An arginine on one helix of a MarR family transcriptional regulator from Microbacteriaceae marked this binding site, with hydrophobic helical surface on one side and an acidic loop on the other. The binder was a nanobody, numbered here sequentially along its chain. All structures and changes in binding came from computation, and none from experiment.

Target sequence: MDTLPQVDALRGVSRSAFGQSYRLELMLAIARSEDGLCTLTELAQQTGVAMSSLQRPFQSLVDVGLISPVPDADSRYRYFLRNPSAAWTWAVELASAAQAR

Starting nanobody, the initial lead: QVQLQESGGGLVQAGDSLRLSCTTSGSNFSMLSMGWFRQAPGEEREFGASIQLSIFIDYADSVKGRFTISRDNAKNTVYLQMNSLKAEDTAVYYCAAKDVLSRTKKYDFDYWGQGTQVTVSS

Structure prediction before any mutation:
């Protein structure tokens, strides 16, 4: 019985850490992405959060260099690459702290 | 190093339920992606279920709706609740783990338990 109630706690921690409700769960979905690749569509599907609610936190991650667009203009999917950073480890630690509440 | 130990396997009848447990030893259980795989004799090991960070849960189509994966971070334990068991579910069930930040493919796990036998009599 540990799978769903953590989302509200996760969002509380996300607001405290980033000022954005969905940023932490977005970062966690990116952190676990296969090969470090992701699309916003996949991330919305994985989190269950509407794309419109993810656009701002997603852009924040791009702006600070945590993810970068993959230059492939011929793809109908806009892929982003997860860049190395201590921020991903911190996101996992924040998730652990939220789940312990 | 992460070590995994499964328990809860056994012989049951078709339609029965069974709960598998997998206890980990090592730091940072909450930073592990956990999964259950199974292997029938003479077949390739197949994905059953996975859980990451308590919010990302995946199931193979063959078990979806019948099996439930969950985790208890305080006990360093992942569970597989198996309901409505069928003869086709007979297999050795393996607990698996990988670091959540790993850049591995979906089914490429780094740490494996010894397995526990589940046998479903028709």
């Amino acid at each position: 019985m540990d799978t769903l109630p953590q989302v509200d706690a996760l969002r509380g921690v996300s607001r405290s850490a980033f000022g954005q409700s969905y940023r932490l769960e977005l970062m966690l979905a990116i952190a676990r992405s296969e090969d470090g690749l992701c699309t916003l569509t996949e991330l919305a599907q994985q989190t269950g959060v509407a794309m419109s609610s993810l656009q701002r936190p997603f852009q924040s991650l791009v702006d600070v260099g945590l993810i970068s667009p993959v230059p492939d203009a011929d793809s109908r999917y806009r892929y982003f690459l997860r860049n190395p950073s201590a921020a991903w480890t911190w996101a996992v630690e924040l998730a652990s702290a939220a789940q312990a509440r | 190093q992460v070590q995994l130990q499964e328990s809860g396997g056994g012989l049951v009848q078709a339609g029965d339920s069974l709960r598998l447990s997998c206890t980990t030893s090592g730091s940072n259980f909450s930073m592990l992606s956990m999964g259950w795989f199974r292997q029938a004799p003479g077949e390739e090991r197949e994905f059953g279920a996975s859980i990451q960070l308590s919010i990302f849960i995946d199931y193979a189509d063959s078990v979806k709706g019948r099996f439930t994966i969950s985790r208890d971070n305080a006990k360093n334990t992942v569970y597989l609740q198996m309901n409505s068991l069928k003869a086709e579910d007979t297999a050795v069930y393996y607990c698996a783990a990988k670091d959540v930040l790993s850049r591995t493919k979906k089914y490429d796990f780094d740490y494996w338990g010894q397995g526990t036998q589940v046998t479903v009599s028709s």

The first design carried R103->K in CDR3. The nanobody's R103 had lain against the target's D35 and hydrogen-bonded to the backbone of target R82, despite their like charges. Predicted binding was weaker, and the complex could not be modelled reliably. Lysine kept the charge, so arginine's reach and broad hydrogen-bonding head probably mattered.

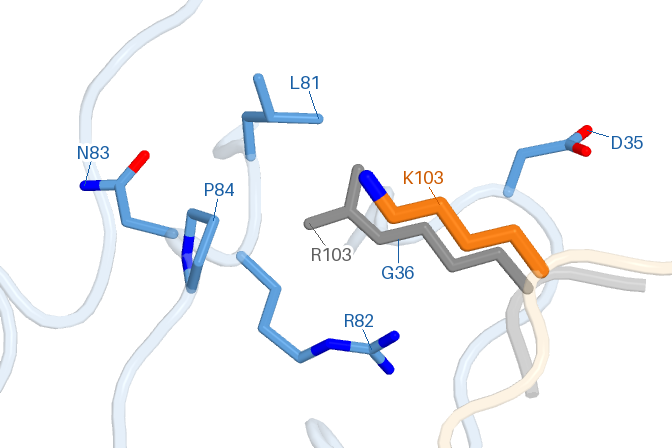
R103->K near target D35 and R82, with the old side chain gray, the new one orange and target residues blue. Throughout, dashed lines are the polar contacts of just the one model drawn; the text counts only contacts that most of the models share.

Two CDR2 mutations came together in L53->E and F56->L. L53 had rested on the target's L28 and V92, and F56 on its L28, A29 and R32. The pair was expected to reduce affinity, and no dependable pose emerged. Less hydrophobic cover over L28 was a plausible cause, but neither mutation could be blamed individually.

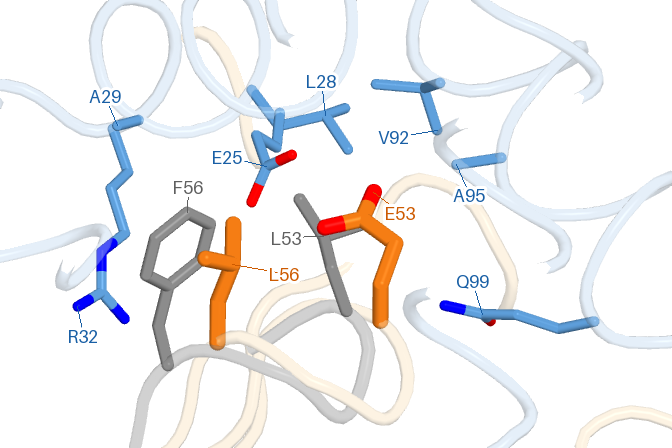
L53->E and F56->L among target L28, A29, R32 and V92.

D58->F replaced a CDR2 aspartate that had no consistent contact with the target. The result was a predicted loss, with the nanobody's placement uncertain. The contacts did not explain this, though removing an acid near the target's R32 may have been unfavorable.

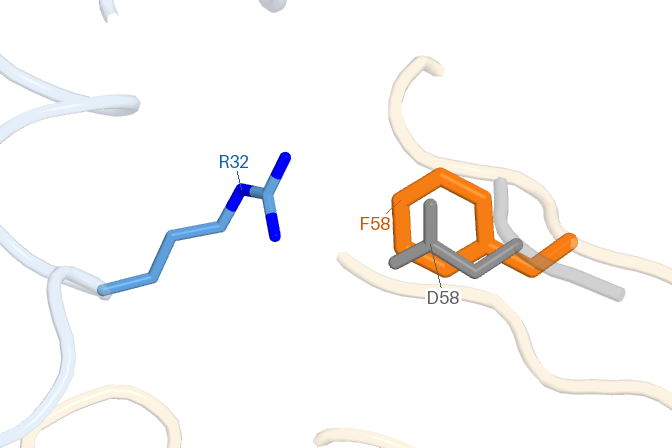
D58->F beside target R32.

In CDR3, K105->I removed a lysine that lay against the target's E34 and D35 and formed a salt bridge with D35. This design was inferior by the score and yielded no trustworthy complex. Isoleucine could not pair with an acid and presumably suited this polar loop poorly.

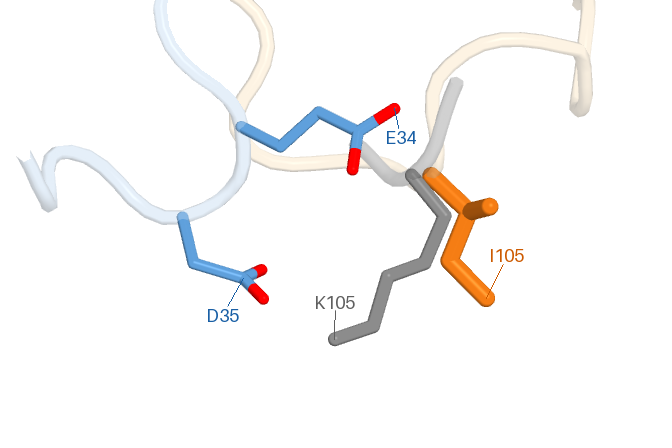
K105->I beside target E34 and D35.

Another design combined L53->I with F56->L, at the two CDR2 residues covering the target's L28 and its neighbors. It was predicted to diminish binding, and its pose was unresolved. Both pairs containing F56->L had now fared poorly, suggesting a need for the aromatic ring, although that mutation was never tested alone.

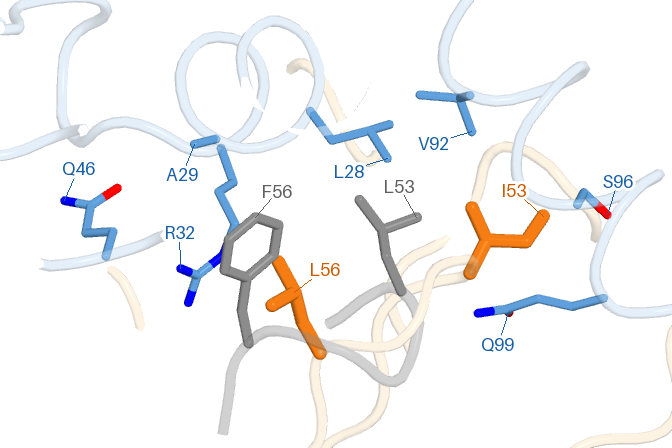
L53->I and F56->L near target L28, A29, R32 and V92.

L101->I altered a CDR3 leucine that nestled against the target's A31 and W88 while its backbone hydrogen-bonded to target R82. Predicted binding weakened, with no reliable binding mode. Since the two side chains are isomers, shape was the likely issue: isoleucine branches closer to the backbone.

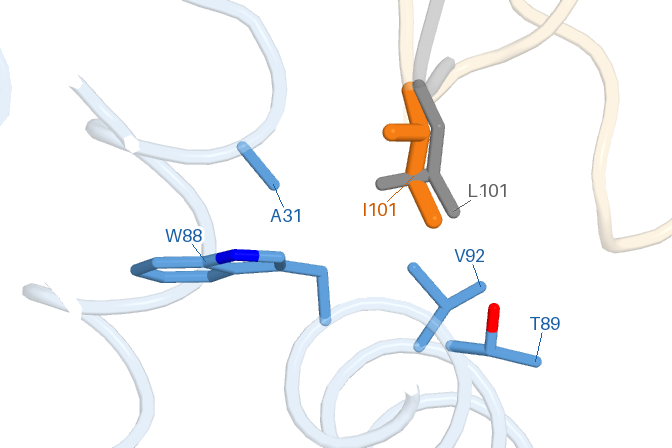
L101->I against target A31, W88, T89 and V92.

L53->K put a lysine where CDR2 met the target's L28 and V92. The mutation was expected to reduce affinity, and the model settled on no convincing arrangement. A long, positively charged side chain may have been hard to accommodate there.

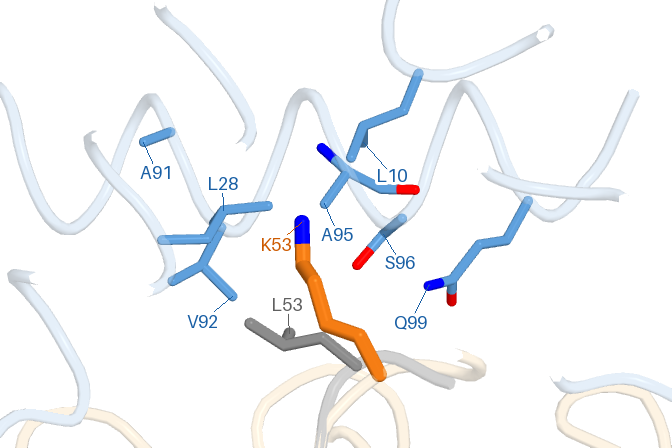
L53->K, laid onto the earlier design's pose, near target L28, V92, A95 and Q99.

With T104->K, the change fell on a CDR3 threonine that only grazed the target's E34 and D35. Predicted binding was essentially unchanged, so the starting nanobody remained the current lead. The lysine merely brushed E34, a reminder that nearby opposite charges need not form a salt bridge.

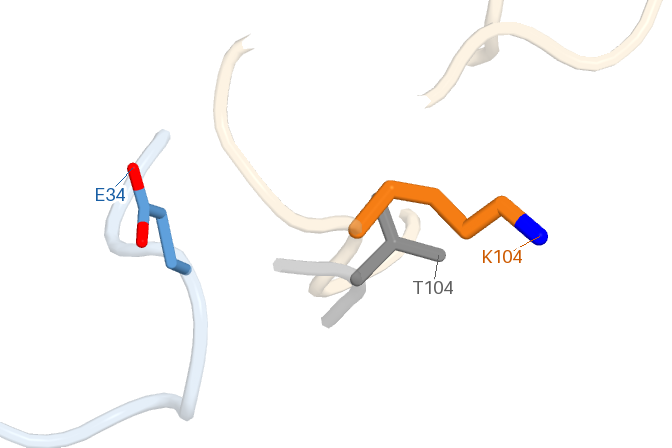
T104->K beside target E34.

In CDR1, S30->H replaced a serine that hydrogen-bonded to the target's S96. This brought a predicted gain, and the design became the current lead. Histidine leaned on S96 instead, and the nanobody's M31 reached target T89. Broader contact with the helix apparently outweighed the lost hydrogen bond.

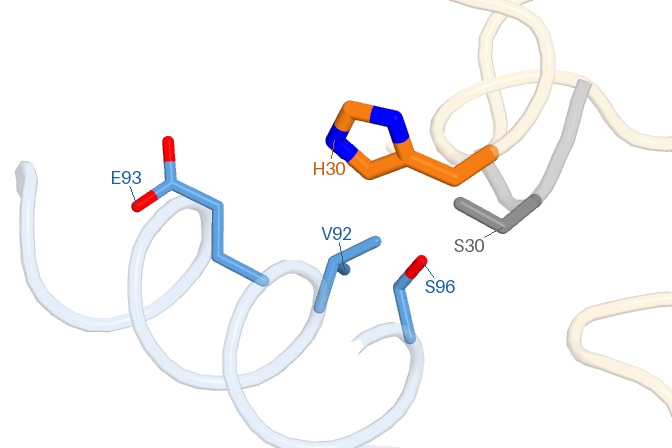
S30->H near target V92, E93 and S96.

Q52->F changed a CDR2 glutamine that both lay against and hydrogen-bonded to the target's R32. The design was superior by the score and was carried forward. Phenylalanine contacted target L28 as well as R32, plausibly because an aromatic ring suits both a leucine and arginine's flat, charged head. Elsewhere, the nanobody's D58 gained a salt bridge to R32, its T104 a backbone hydrogen bond to target D35, and its K106 contact with target E34, while M31 lost target T89.

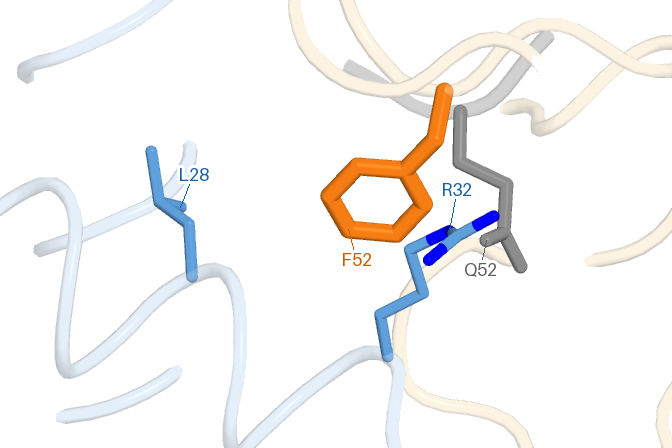
Q52->F beside target L28 and R32.

K106->R modified a CDR3 lysine that rested on the target's E34 and was linked to it by a backbone hydrogen bond. The swap was predicted to boost binding and joined the current lead. Arginine made the same contacts, so these left the gain unexplained.

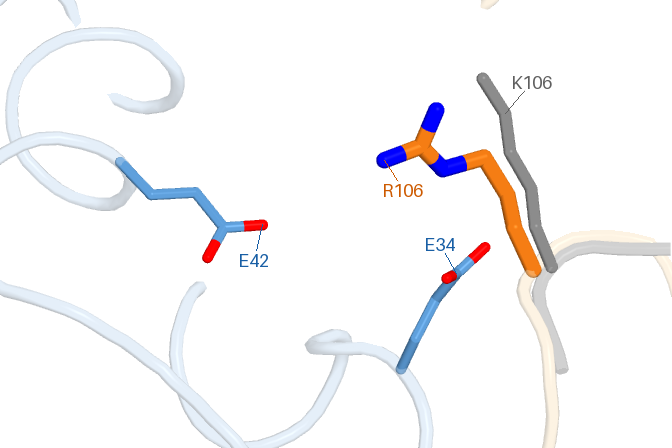
K106->R near target E34 and E42.

The next design paired D58->Y with R106->I, replacing the salt-bridge partner of the target's R32 and the arginine lying on its E34. Predicted binding was weaker than for the current lead. Tyrosine touched and hydrogen-bonded to R32, but the salt bridge was gone, and isoleucine only skimmed R32 and E34. Either loss could have been responsible, and several hydrophobic contacts also shifted.

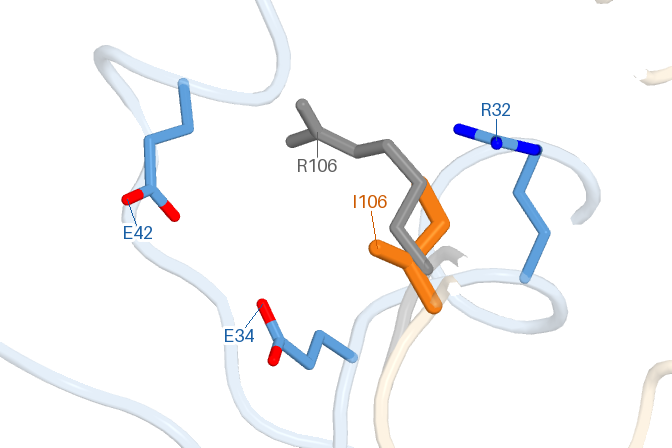
R106->I near target R32, E34 and E42.

L53->I was then tried alone, again at the leucine on the target's L28 and V92. The score was about level, and the current lead kept its leucine. Isoleucine made only glancing contact with target L28, V92, A95 and Q99, so close packing here seemed dispensable. That cast more suspicion on F56->L in the earlier pair, although the background had since changed.

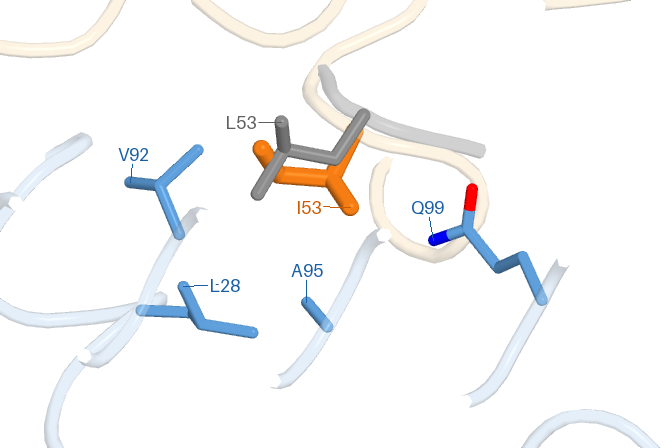
L53->I among target L28, V92, A95 and Q99.

S54->N replaced a CDR2 serine that hydrogen-bonded to the target's Q99 and, through the backbone, to its Q6. The mutation was expected to enhance affinity and was retained. Asparagine itself hardly reached Q99, so any benefit was probably indirect. The nanobody's F52 moved from target L28 and A31 to V92, its V100 from V92 to R32, and its L53 picked up S96.

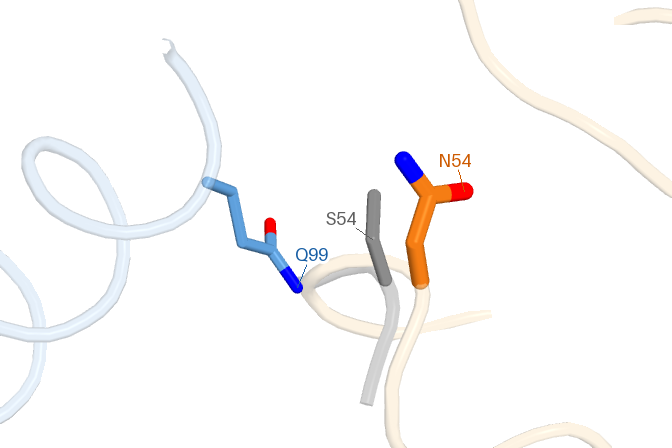
S54->N beside target Q99.

H30->K and F56->D arrived together. H30 had lain on the target's S96, and F56 across its L28, A29 and R32. The outcome was a predicted loss, and both were discarded. Lysine made only faint contact with target V92 and S96, while aspartate formed a salt bridge to R32 but gave up L28 and A29. The new ion pair seemingly could not repay the packing lost across both sites.

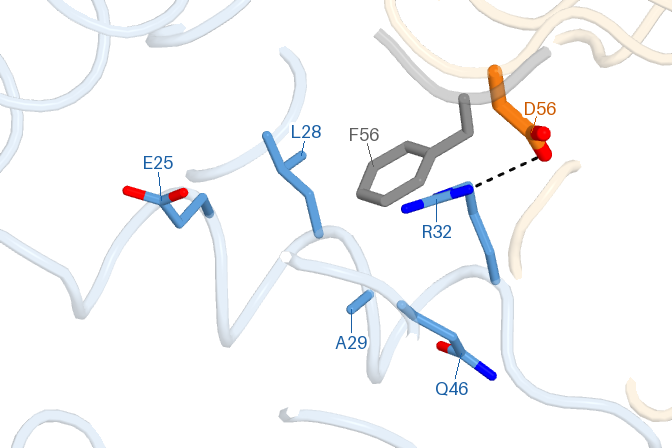
F56->D near target L28, A29 and R32.

S33->E in CDR1 and K98->I in CDR3 changed two nanobody residues without persistent target contacts. Predicted binding was stronger, making this the current lead. The new E33 formed a salt bridge with the target's R32, while I98 stayed out of contact. The nanobody's R103 gained a hydrogen bond to the R32 backbone, and its K105 let go of target E34 and D35. The new salt bridge was an appealing explanation, but removing a positive charge at 98 could also have helped.

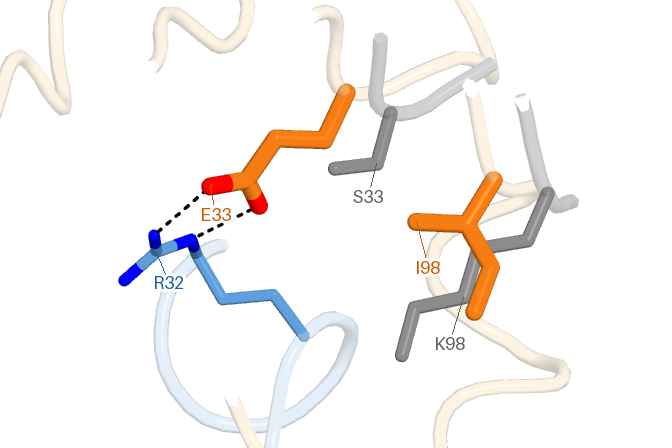
S33->E and K98->I, with target R32.

L53->D placed an acid at the leucine that now touched the target's L28, V92 and S96 and made a backbone hydrogen bond to its Q99. Predicted binding hardly moved, and the mutation was not kept. Aspartate contacted target L28 and A95, while the nanobody's F52 regained L28 and its N54 and I55 reached target Q6, perhaps compensating. Charge alone therefore seemed an inadequate explanation for the earlier lysine result, where length, sign or background might have mattered.

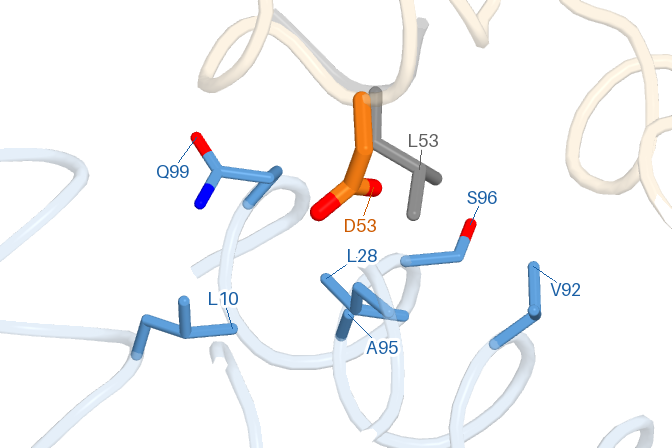
L53->D among target L28, V92, A95 and Q99.

The best design overall carried S30->H, S33->E, Q52->F, S54->N, K98->I and K106->R. It was far superior to the start by the score, with a confidently predicted interface.

Final nanobody: QVQLQESGGGLVQAGDSLRLSCTTSGSNFHMLEMGWFRQAPGEEREFGASIFLNIFIDYADSVKGRFTISRDNAKNTVYLQMNSLKAEDTAVYYCAAIDVLSRTKRYDFDYWGQGTQVTVSS

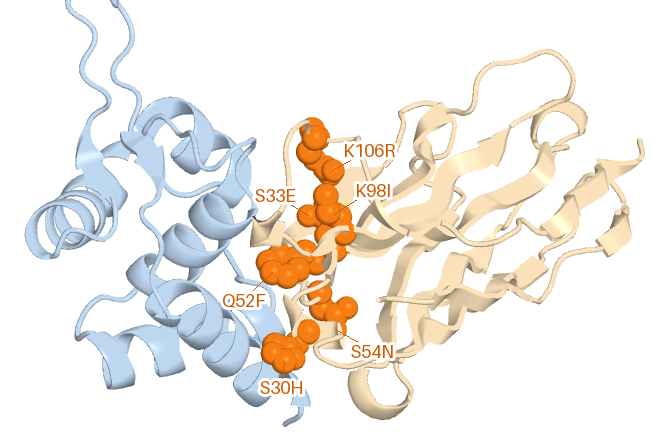
The final complex, with the target pale blue, the nanobody pale orange and side chains that differ from the start as orange spheres.

The predictions favored a binder that surrounded the target's R32, with phenylalanines at nanobody positions 52 and 56 and an acid at 33, the last introduced only alongside I98. On the hydrophobic surface, they favored leucine at 101 against target A31 and W88, with F56 also covering L28 and A29. Histidine at 30 suited the helix bearing target V92, E93 and S96, and asparagine was preferred to serine at 54. Along the target's E34 and D35, the modelled interface relied on backbone hydrogen bonds from CDR3, with arginine preferred to lysine at both 103 and 106.

Nanobody position 53 tolerated isoleucine or aspartate in later leads, and 104 tolerated lysine. The predictions argued against lysine at 53, isoleucine at 101 or 105 and aromatics at 58, and against giving up the ring at 56, though the evidence for 56 and for tyrosine at 58 came only from paired mutations.